The target was a bacterial AsnC family transcriptional regulator.

Target sequence: MEKILKILEENARISLEDIATMVESTPEEVAKQIDAYQQAHVINGYKALIDWDKAGADRVQAIIELRVSPKRDCGFDEVAANIARFDEVDSVMLMSGGYDLSLVMSGKSFQDIALFVAKRLSPLDDVLSTATHFVLRTYKKDGVLYGLEPTDERELL

Starting minibinder sequence: GPDEQNEAAVRAFFDEVLARIAEHAAPGQTEFPLVMYIRKTGDRVRIDVYAKFPGQPELHFRQDYRQ

Modelled complex:
Amino acid sequence: MEKILKILEENARISLEDIATMVESTPEEVAKQIDAYQQAHVINGYKALIDWDKAGADRVQAIIELRVSPKRDCGFDEVAANIARFDEVDSVMLMSGGYDLSLVMSGKSFQDIALFVAKRLSPLDDVLSTATHFVLRTYKKDGVLYGLEPTDERELL
Amino acid sequence: GPDEQNEAAVRAFFDEVLARIAEHAAPGQTEFPLVMYIRKTGDRVRIDVYAKFPGQPELHFRQDYRQ
């Protein structure tokens, strides 16, 4: 039932009992359904959404546009898979136009990201050019606000 | 070897870019637009970095090398 998926998308730390109440089922049946979703790769994982600036860690991000060499009878899947193997790369997406692949990556500094792009990414035979845009500030990501103050609960009454 | 020389040259280039950016940043300025382009043509590689600071012309840095 996709209702369980929407609930978990909003709060993955919710109890089985609470989910069961919301979907008018049992905790045992909810657990079975979640296990089925995981085995089928409908659910691919769980992650904390972390504000690294507030955690006091040095972390920068960049969005990288790639233009790749067109190959006869080959799609972009091979080059995308090769790039996805880099642990430094947080996402790889095929774009509908303007450039071929969009990457998001993280590093400890702008220099670390720039060196990775110049020495690890750009030398790949299939990569013709890159454009690296460094993220100055994140306001919202994956539906979560960053750097905003919590709402005062007295004001909600 | 040549790979070690290219890596050292690329590192030196980025060190120069960061030093020049630090000279141009206003006191306390920590956020400024920065874009890096890398383009390959044959065995030639070109790196371009652009940085923009308020009230100043856009800074442009370029390094060419062979890989």
């Amino acid at each position: 039932m996709e209702k369980i998926l929407k609930i978990l998308e909003e709060n993955a730390r919710i109890s089985l009992e609470d989910i069961a109440t919301m979907v008018e089922s049992t905790p045992e049946e909810v657990a079975k359904q979640i296990d089925a979703y995981q085995q089928a790769h409908v659910i691919n994982g769980y992650k904390a959404l972390i504000d690294w600036d507030k955690a006091g860690a040095d972390r920068v991000q960049a969005i990288i546009e790639l233009r790749v060499s067109p190959k006869r009878d080959c799609g972009f899947d091979e080059v995308a898979a090769n790039i996805a193997r880099f642990d430094e790369v947080d996402s790889v997406m095929l774009m509908s136009g303007g450039y071929d692949l969009s990457l998001v990556m993280s590093g400890k500094s702008f220099q670390d990201i720039a060196l990775f792009v110049a020495k690890r990414l750009s030398p790949l035979d299939d990569v013709l050019s890159t454009a690296t845009h460094f993220v100055l500030r994140t306001y919202k990501k994956d539906g979560v606000l960053y750097g905003l103050e919590p709402t005062d609960e007295r004001e909600l009454l | 070897g040549p790979d070690e020389q290219n890596e050292a040259a690329v590192r030196a280039f980025f060190d120069e870019v960061l030093a020049r950016i630090a000279e141009h940043a206003a006191p306390g300025q920590t956020e400024f637009p920065l874009v890096m382009y890398i383009r390959k043509t044959g065995d030639r590689v070109r790196i371009d970095v652009y940085a923009k600071f308020p009230g100043q012309p856009e800074l442009h840095f370029r390094q060419d090398y062979r890989q």

Nothing here was measured; every structure and outcome is a computed prediction.

The first mutant, D3W/L18N, had higher predicted binding strength than the starting design. In a binder loop, D3 had only grazed target K119, whereas the broad ring of W3 lay against A118 and K119. On the binder's first helix, L18 had rested against target Q111; N18 hydrogen-bonded to it and, along with binder V17, reached target F110. Neither change could be credited alone, and both were carried forward in the incumbent, the best design so far.

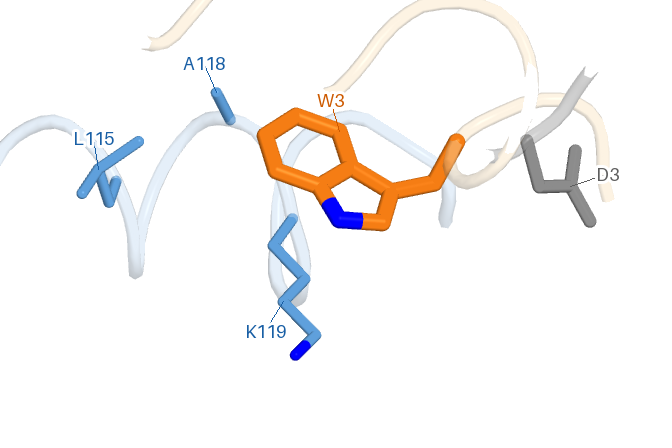
D3W beside target L115, A118 and K119, with the old side chain gray, the new one orange and target residues blue. In every panel, a dashed line is a polar contact in that particular model; only those that persist from model to model count as bonds in the text.

L34Y/V35A/I38V, compared with the incumbent, produced looser predicted binding. All three changes lay on the binder's first strand, which paired with a target strand. V38 kept the backbone hydrogen bond to target T130 but lost the isoleucine's contacts with target V117, A118 and S122. Binder A35 scarcely reached target H133, while Y34 still met target F110 and F134. The shortened side chains plausibly left the interface underfilled.

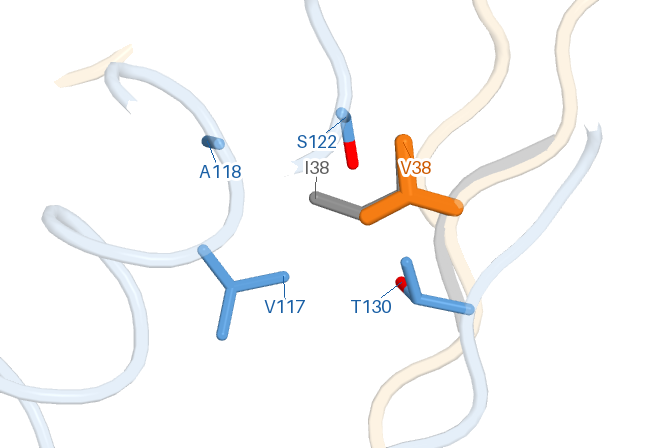
I38V with target V117, A118, S122 and T130.

For W3D/D15Y/K40Y, binding was predicted to deteriorate sharply. The mutant could not be placed reliably, so only the old contacts offered clues. Besides removing the tryptophan, it replaced helix residue D15, hydrogen-bonded to target Q111, and strand residue K40, hydrogen-bonded to the target backbone at S122, L124 and V127. A lysine's amino group suits such a cluster of backbone oxygens.

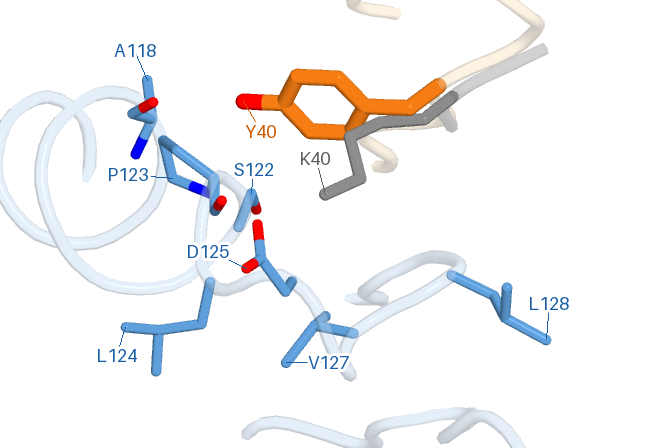
K40Y near target S122, L124, V127 and L128.

Mutant D15N/N18Y/Y37S gave approximate parity in predicted affinity, and the incumbent stayed. On the binder helix, N15 lost the hydrogen bond to target Q111, and Y18 touched target F110 and Q111 without one. On the strand, S37 gave up most of the tyrosine's contact with target A131. These interactions seemed dispensable, unless the new ring compensated for them.

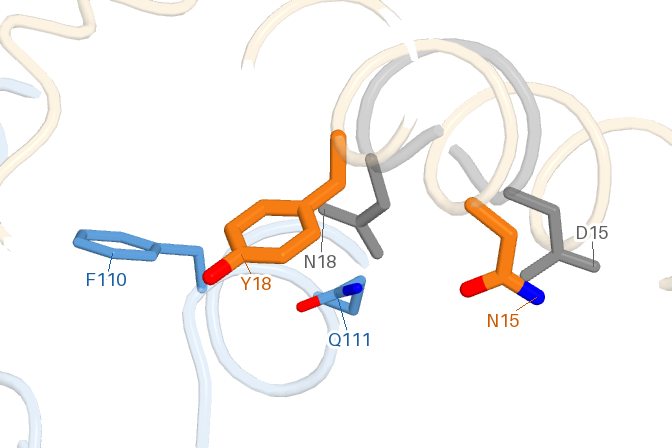
N18Y and D15N with target F110 and Q111.

Predicted binding strength for V35Y/R39L was lower than for the incumbent. On the binder strand, Y35 lay against target H133 as the valine had, while L39 only brushed target S129, where the arginine had made steady contact. That loss alone was a thin explanation, and the two changes could not be separated.

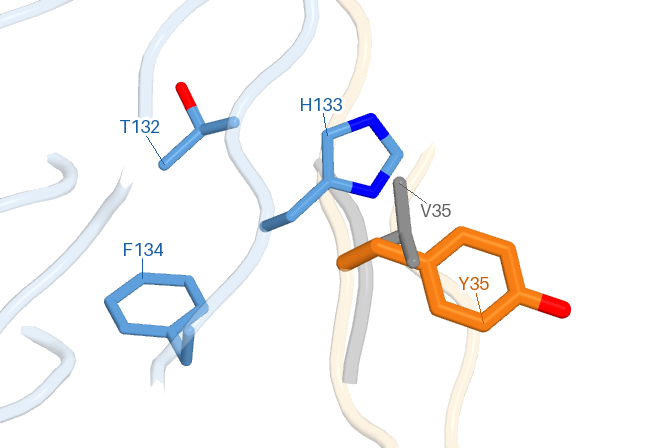
V35Y beside target T132, H133 and F134.

L34S/I38F/K40Y produced far looser predicted binding than the incumbent, with no trustworthy bound arrangement. It altered three strand anchors together. Serine was probably too small and polar to replace binder L34 against target F110 and F134, phenylalanine may have crowded the site of I38 beside target V117 and A118, and tyrosine lacked the amino group of binder K40.

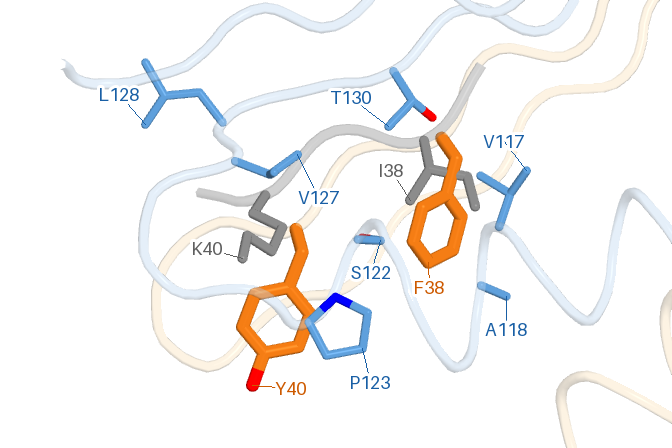
I38F and K40Y, laid onto the earlier design's pose, with target V117, A118, S122 and V127.

For N18L/Q29E/F32A, predicted binding persisted about unchanged, and nothing was adopted. Restoring leucine to the binder helix removed a hydrogen bond to target Q111 but preserved contact with Q111 and F110, suggesting that this bond was not essential. The binder loop changes had little to disturb: position 29 made no lasting contact, and position 32 skimmed target L136 with either side chain.

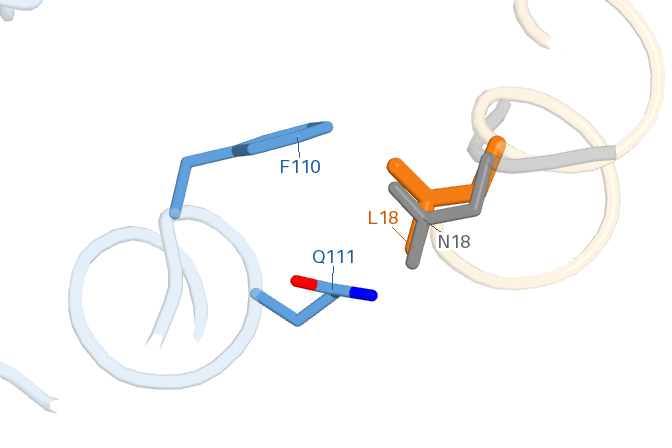
N18L with target F110 and Q111.

Mutant F14Y/F32L also came out near parity in predicted affinity and was set aside. On the binder helix, Y14 kept the phenylalanine's contacts with target Q111 and A114 but exchanged L115 for F110. Binder L32 traded a marginal contact with target L136 for packing against V60, F110 and F134. Elsewhere, binder E31 lost its salt bridge to target R137, and binder L34 its backbone hydrogen bond to target F134, perhaps cancelling any benefit.

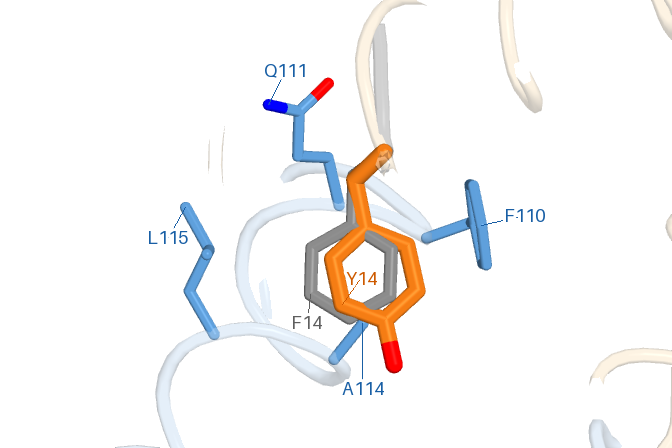
F14Y among target F110, Q111, A114 and L115.

Computed binding strength for I38D/K40A was far lower than for the incumbent, and no dependable complex emerged. Aspartate put a charge where the binder strand had offered a hydrophobic side chain to target V117 and A118, and burying an unpaired charge is costly. Alanine could not reproduce the lysine's side-chain hydrogen bonds to the target loop. Either change might have been responsible.

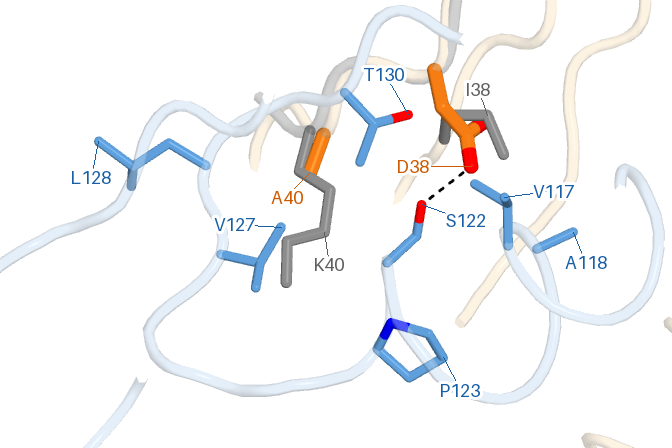
I38D and K40A with target V117, A118, S122 and V127.

W3D/I21A/F32A produced predicted binding roughly equivalent to that of the incumbent, which remained. Binder D3 lost the tryptophan's contacts with target A118 and K119, but binder E7 now leaned on K119, possibly compensating. Helix position 21 had no persistent target contact before or after, and loop position 32 stayed at the fringe of target L136.

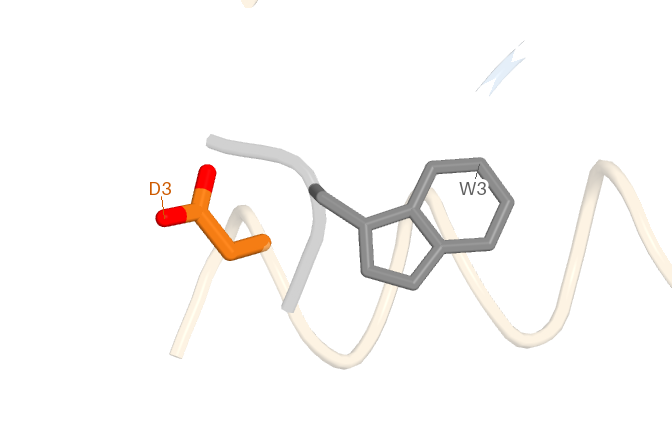
W3D, with the old binder laid onto the new pose and no target residue close enough to draw.

For W3E/E31G, binding was expected to stay about the same, so neither loop change was kept. Binder E3 left the target, and E7 again met target K119. Binder G31 only grazed target L136 and could not form the glutamate's salt bridge to R137. That bridge apparently contributed little, as is common for charge pairs exposed to water.

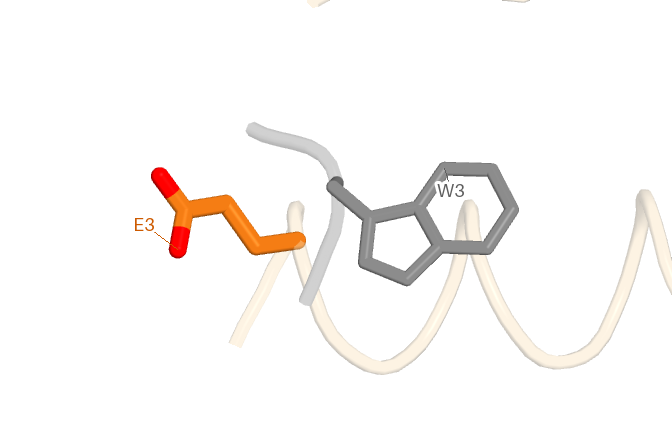
W3E, with the old binder superposed on the new pose and no target residue near enough to show.

Mutant E31D/L34Y/R39S reached rough parity in predicted affinity and was not retained. The shorter D31 lost the bridge to target R137. On the binder strand, Y34 still touched target F134 but lost the backbone bond to it and the contact with F110, while S39 hardly reached target S129. Tolerance of L34Y here suggested that V35A or I38V had mattered more in the second mutant.

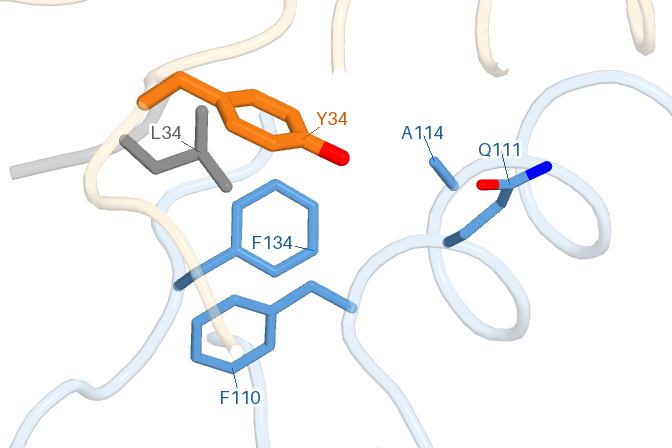
L34Y with target F110, Q111, A114 and F134.

Predicted binding strength for W3D/P33D was about level with the incumbent, which stood. Binder loop position 33 went from faint contact with target L136 to nothing steady, and binder E7 once more met target K119 as the tryptophan's contacts vanished. Repeated tolerance of W3D pointed toward D15Y or K40Y as the source of the third mutant's large loss.

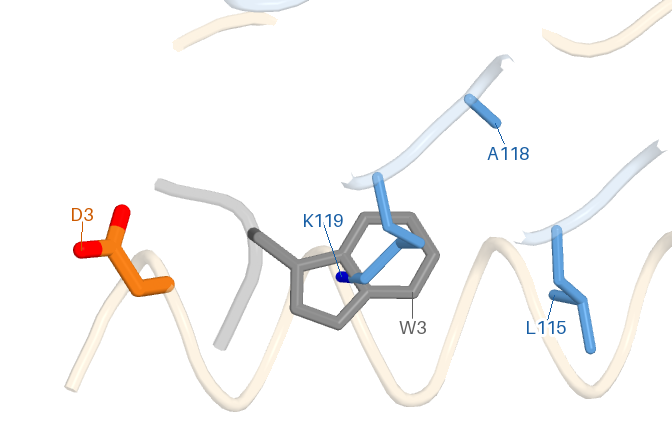
W3D beside target L115, A118 and K119.

E31H/T41N, compared with the incumbent, produced tighter predicted binding. In the binder loop, H31 replaced the salt bridge to target R137 with packing against L136, a nonpolar side chain that a ring can cover. Strand position 41 made no sustained contact as either residue, and binder V35 lost its contact with target H133. The new packing was a plausible cause, though it was not isolated. Both changes joined D3W/L18N in the new incumbent.

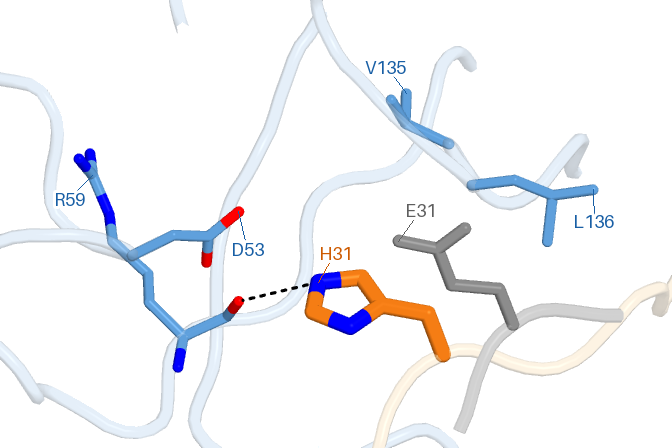
E31H, with the old binder laid onto the new pose, near target D53, R59, V135 and L136.

For P27A/Y65W, modelled binding deteriorated. Binder helix position 27 had no regular target contact either way, and W65, on the third strand, lost the tyrosine's slight touch on target A118. Contacts shifted along the binder helix: E7 and V10 gained target L115 and E7 formed a salt bridge with target K119, while F14 lost target L115, and V17 and N18 lost target F110. This mixed exchange did not clearly explain the decline.

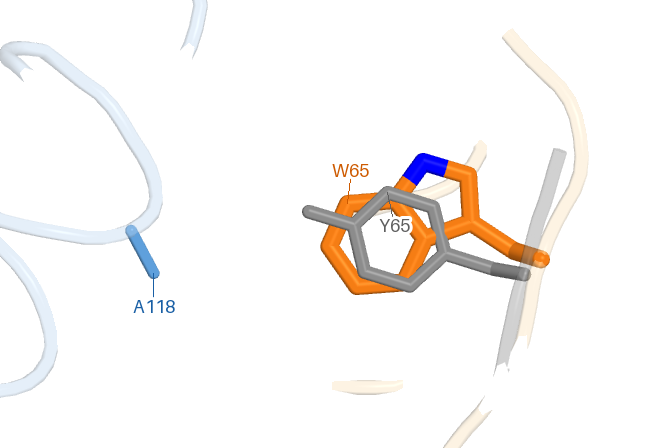
Y65W with target A118.

Mutant Q5F/P27A/V49I brought a gain in predicted affinity and became the incumbent. Binder loop residue Q5 had made no lasting contact, but F5 settled against target L115, A118 and K119 as binder W3 withdrew. An aromatic ring suits this patch, including the lysine's hydrocarbon stem. Neither A27 nor second-strand I49 engaged the target. The E7 and V10 contacts of the preceding mutant reappeared, but had accompanied a loss there, leaving F5 the likeliest, though unproven, contributor.

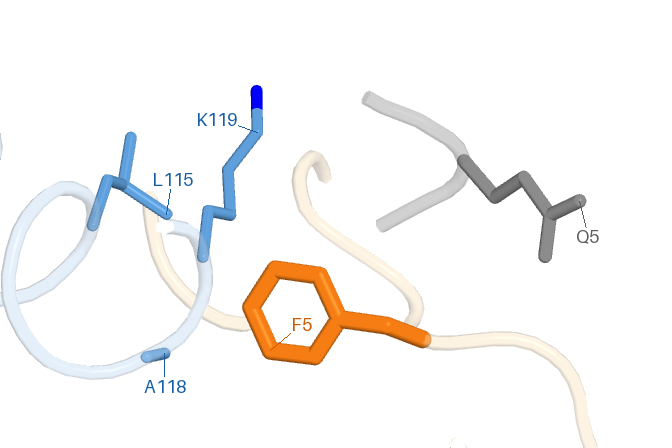
Q5F, with the old binder laid onto the new pose, beside target L115, A118 and K119.

Predicted binding strength for F32D/L34M was lower than for this incumbent. Binder loop residue F32 had by now come to rest on target L136, and D32 largely lost that contact. On the strand, M34 preserved the packing with target F110 and F134 and added a backbone hydrogen bond to F134. Since alanine and leucine had earlier been tolerated at position 32, a charge beside a hydrophobic surface was a reasonable suspect.

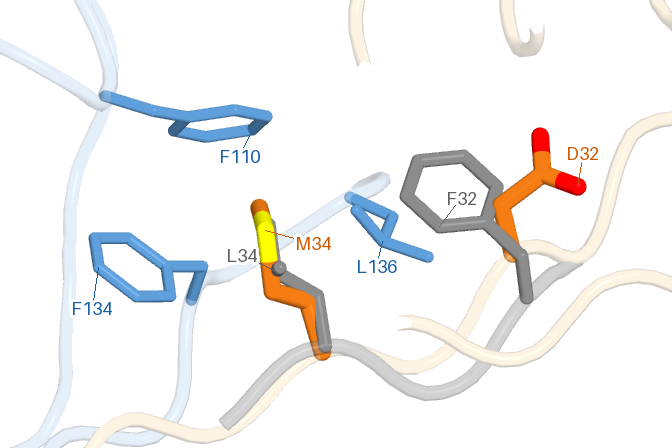
L34M and F32D with target F110, F134 and L136.

R11N/F32V/K40Y produced far looser predicted binding than the incumbent. On the binder helix, R11 had formed a salt bridge with target D112 and lain along L115; N11 lost the bridge and most of that contact. Binder V32 scarcely met target L136. Y40 retained hydrogen bonds to target S122 and L128 but lost those to L124 and V127. Every mutant lacking K40 had fared far worse, which implicated the lysine, although it was never changed alone.

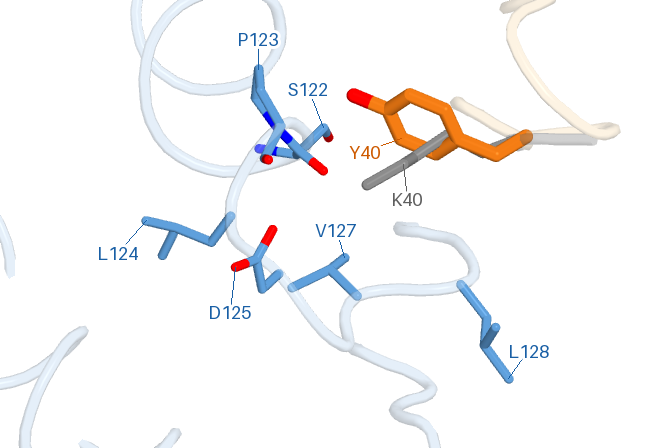
K40Y with target S122, P123, L124, D125, V127 and L128.

For W3D/V45A, predicted binding remained essentially unchanged, and the incumbent was kept. Binder W3 had already left the interface, and D3 stayed clear of it too. On the second strand, A45 gave up only a glancing contact with target S122, while binder K40 gained packing against target L128. Neither replaced side chain seemed to have much to lose.

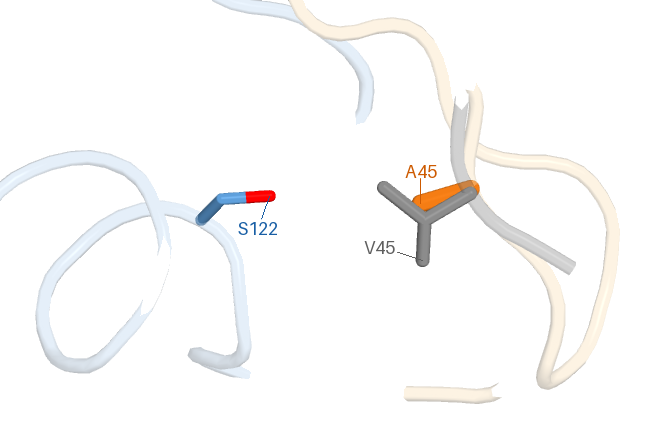
V45A beside target S122.

The best design overall was therefore D3W/Q5F/L18N/P27A/E31H/T41N/V49I, with far better predicted binding than the start and a confidently modelled interface.

Final sequence: GPWEFNEAAVRAFFDEVNARIAEHAAAGQTHFPLVMYIRKNGDRVRIDIYAKFPGQPELHFRQDYRQ

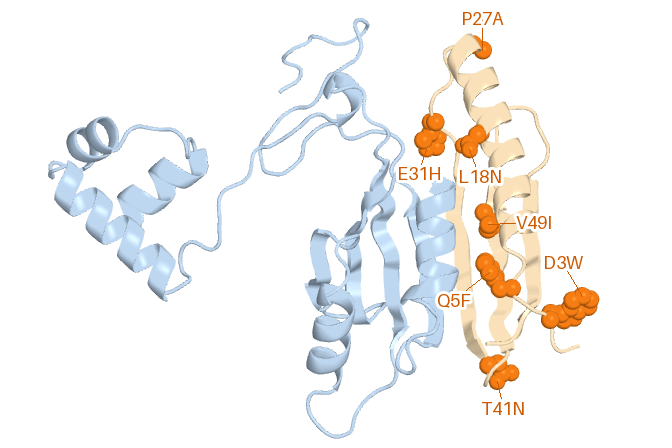
The final complex, with the target pale blue, the binder pale orange and side chains that differ from the start as orange spheres.

The predictions favored a binder strand paired with the target backbone at L128, T130 and T132. Its hydrophobic side chains filled the neighboring surface: L34 against target F110 and F134, M36 against target A114 and V117, and I38 against target V117, A118 and S122. Lysine at binder position 40 tied this strand to the target loop.

Along the target helix, the predictions favored an aromatic residue at binder position 5, hydrophobic V10 and an aromatic ring at 14, with binder E7 and R11 complementing the charges of target K119 and D112. Binder positions 3 and 18 accepted varied side chains, and position 31 needed no salt bridge. Judging from combined changes, the things to avoid were replacing K40, putting a smaller, bulkier or charged residue at 38, removing the positive charge at 11, and placing aspartate at 32 beside target L136.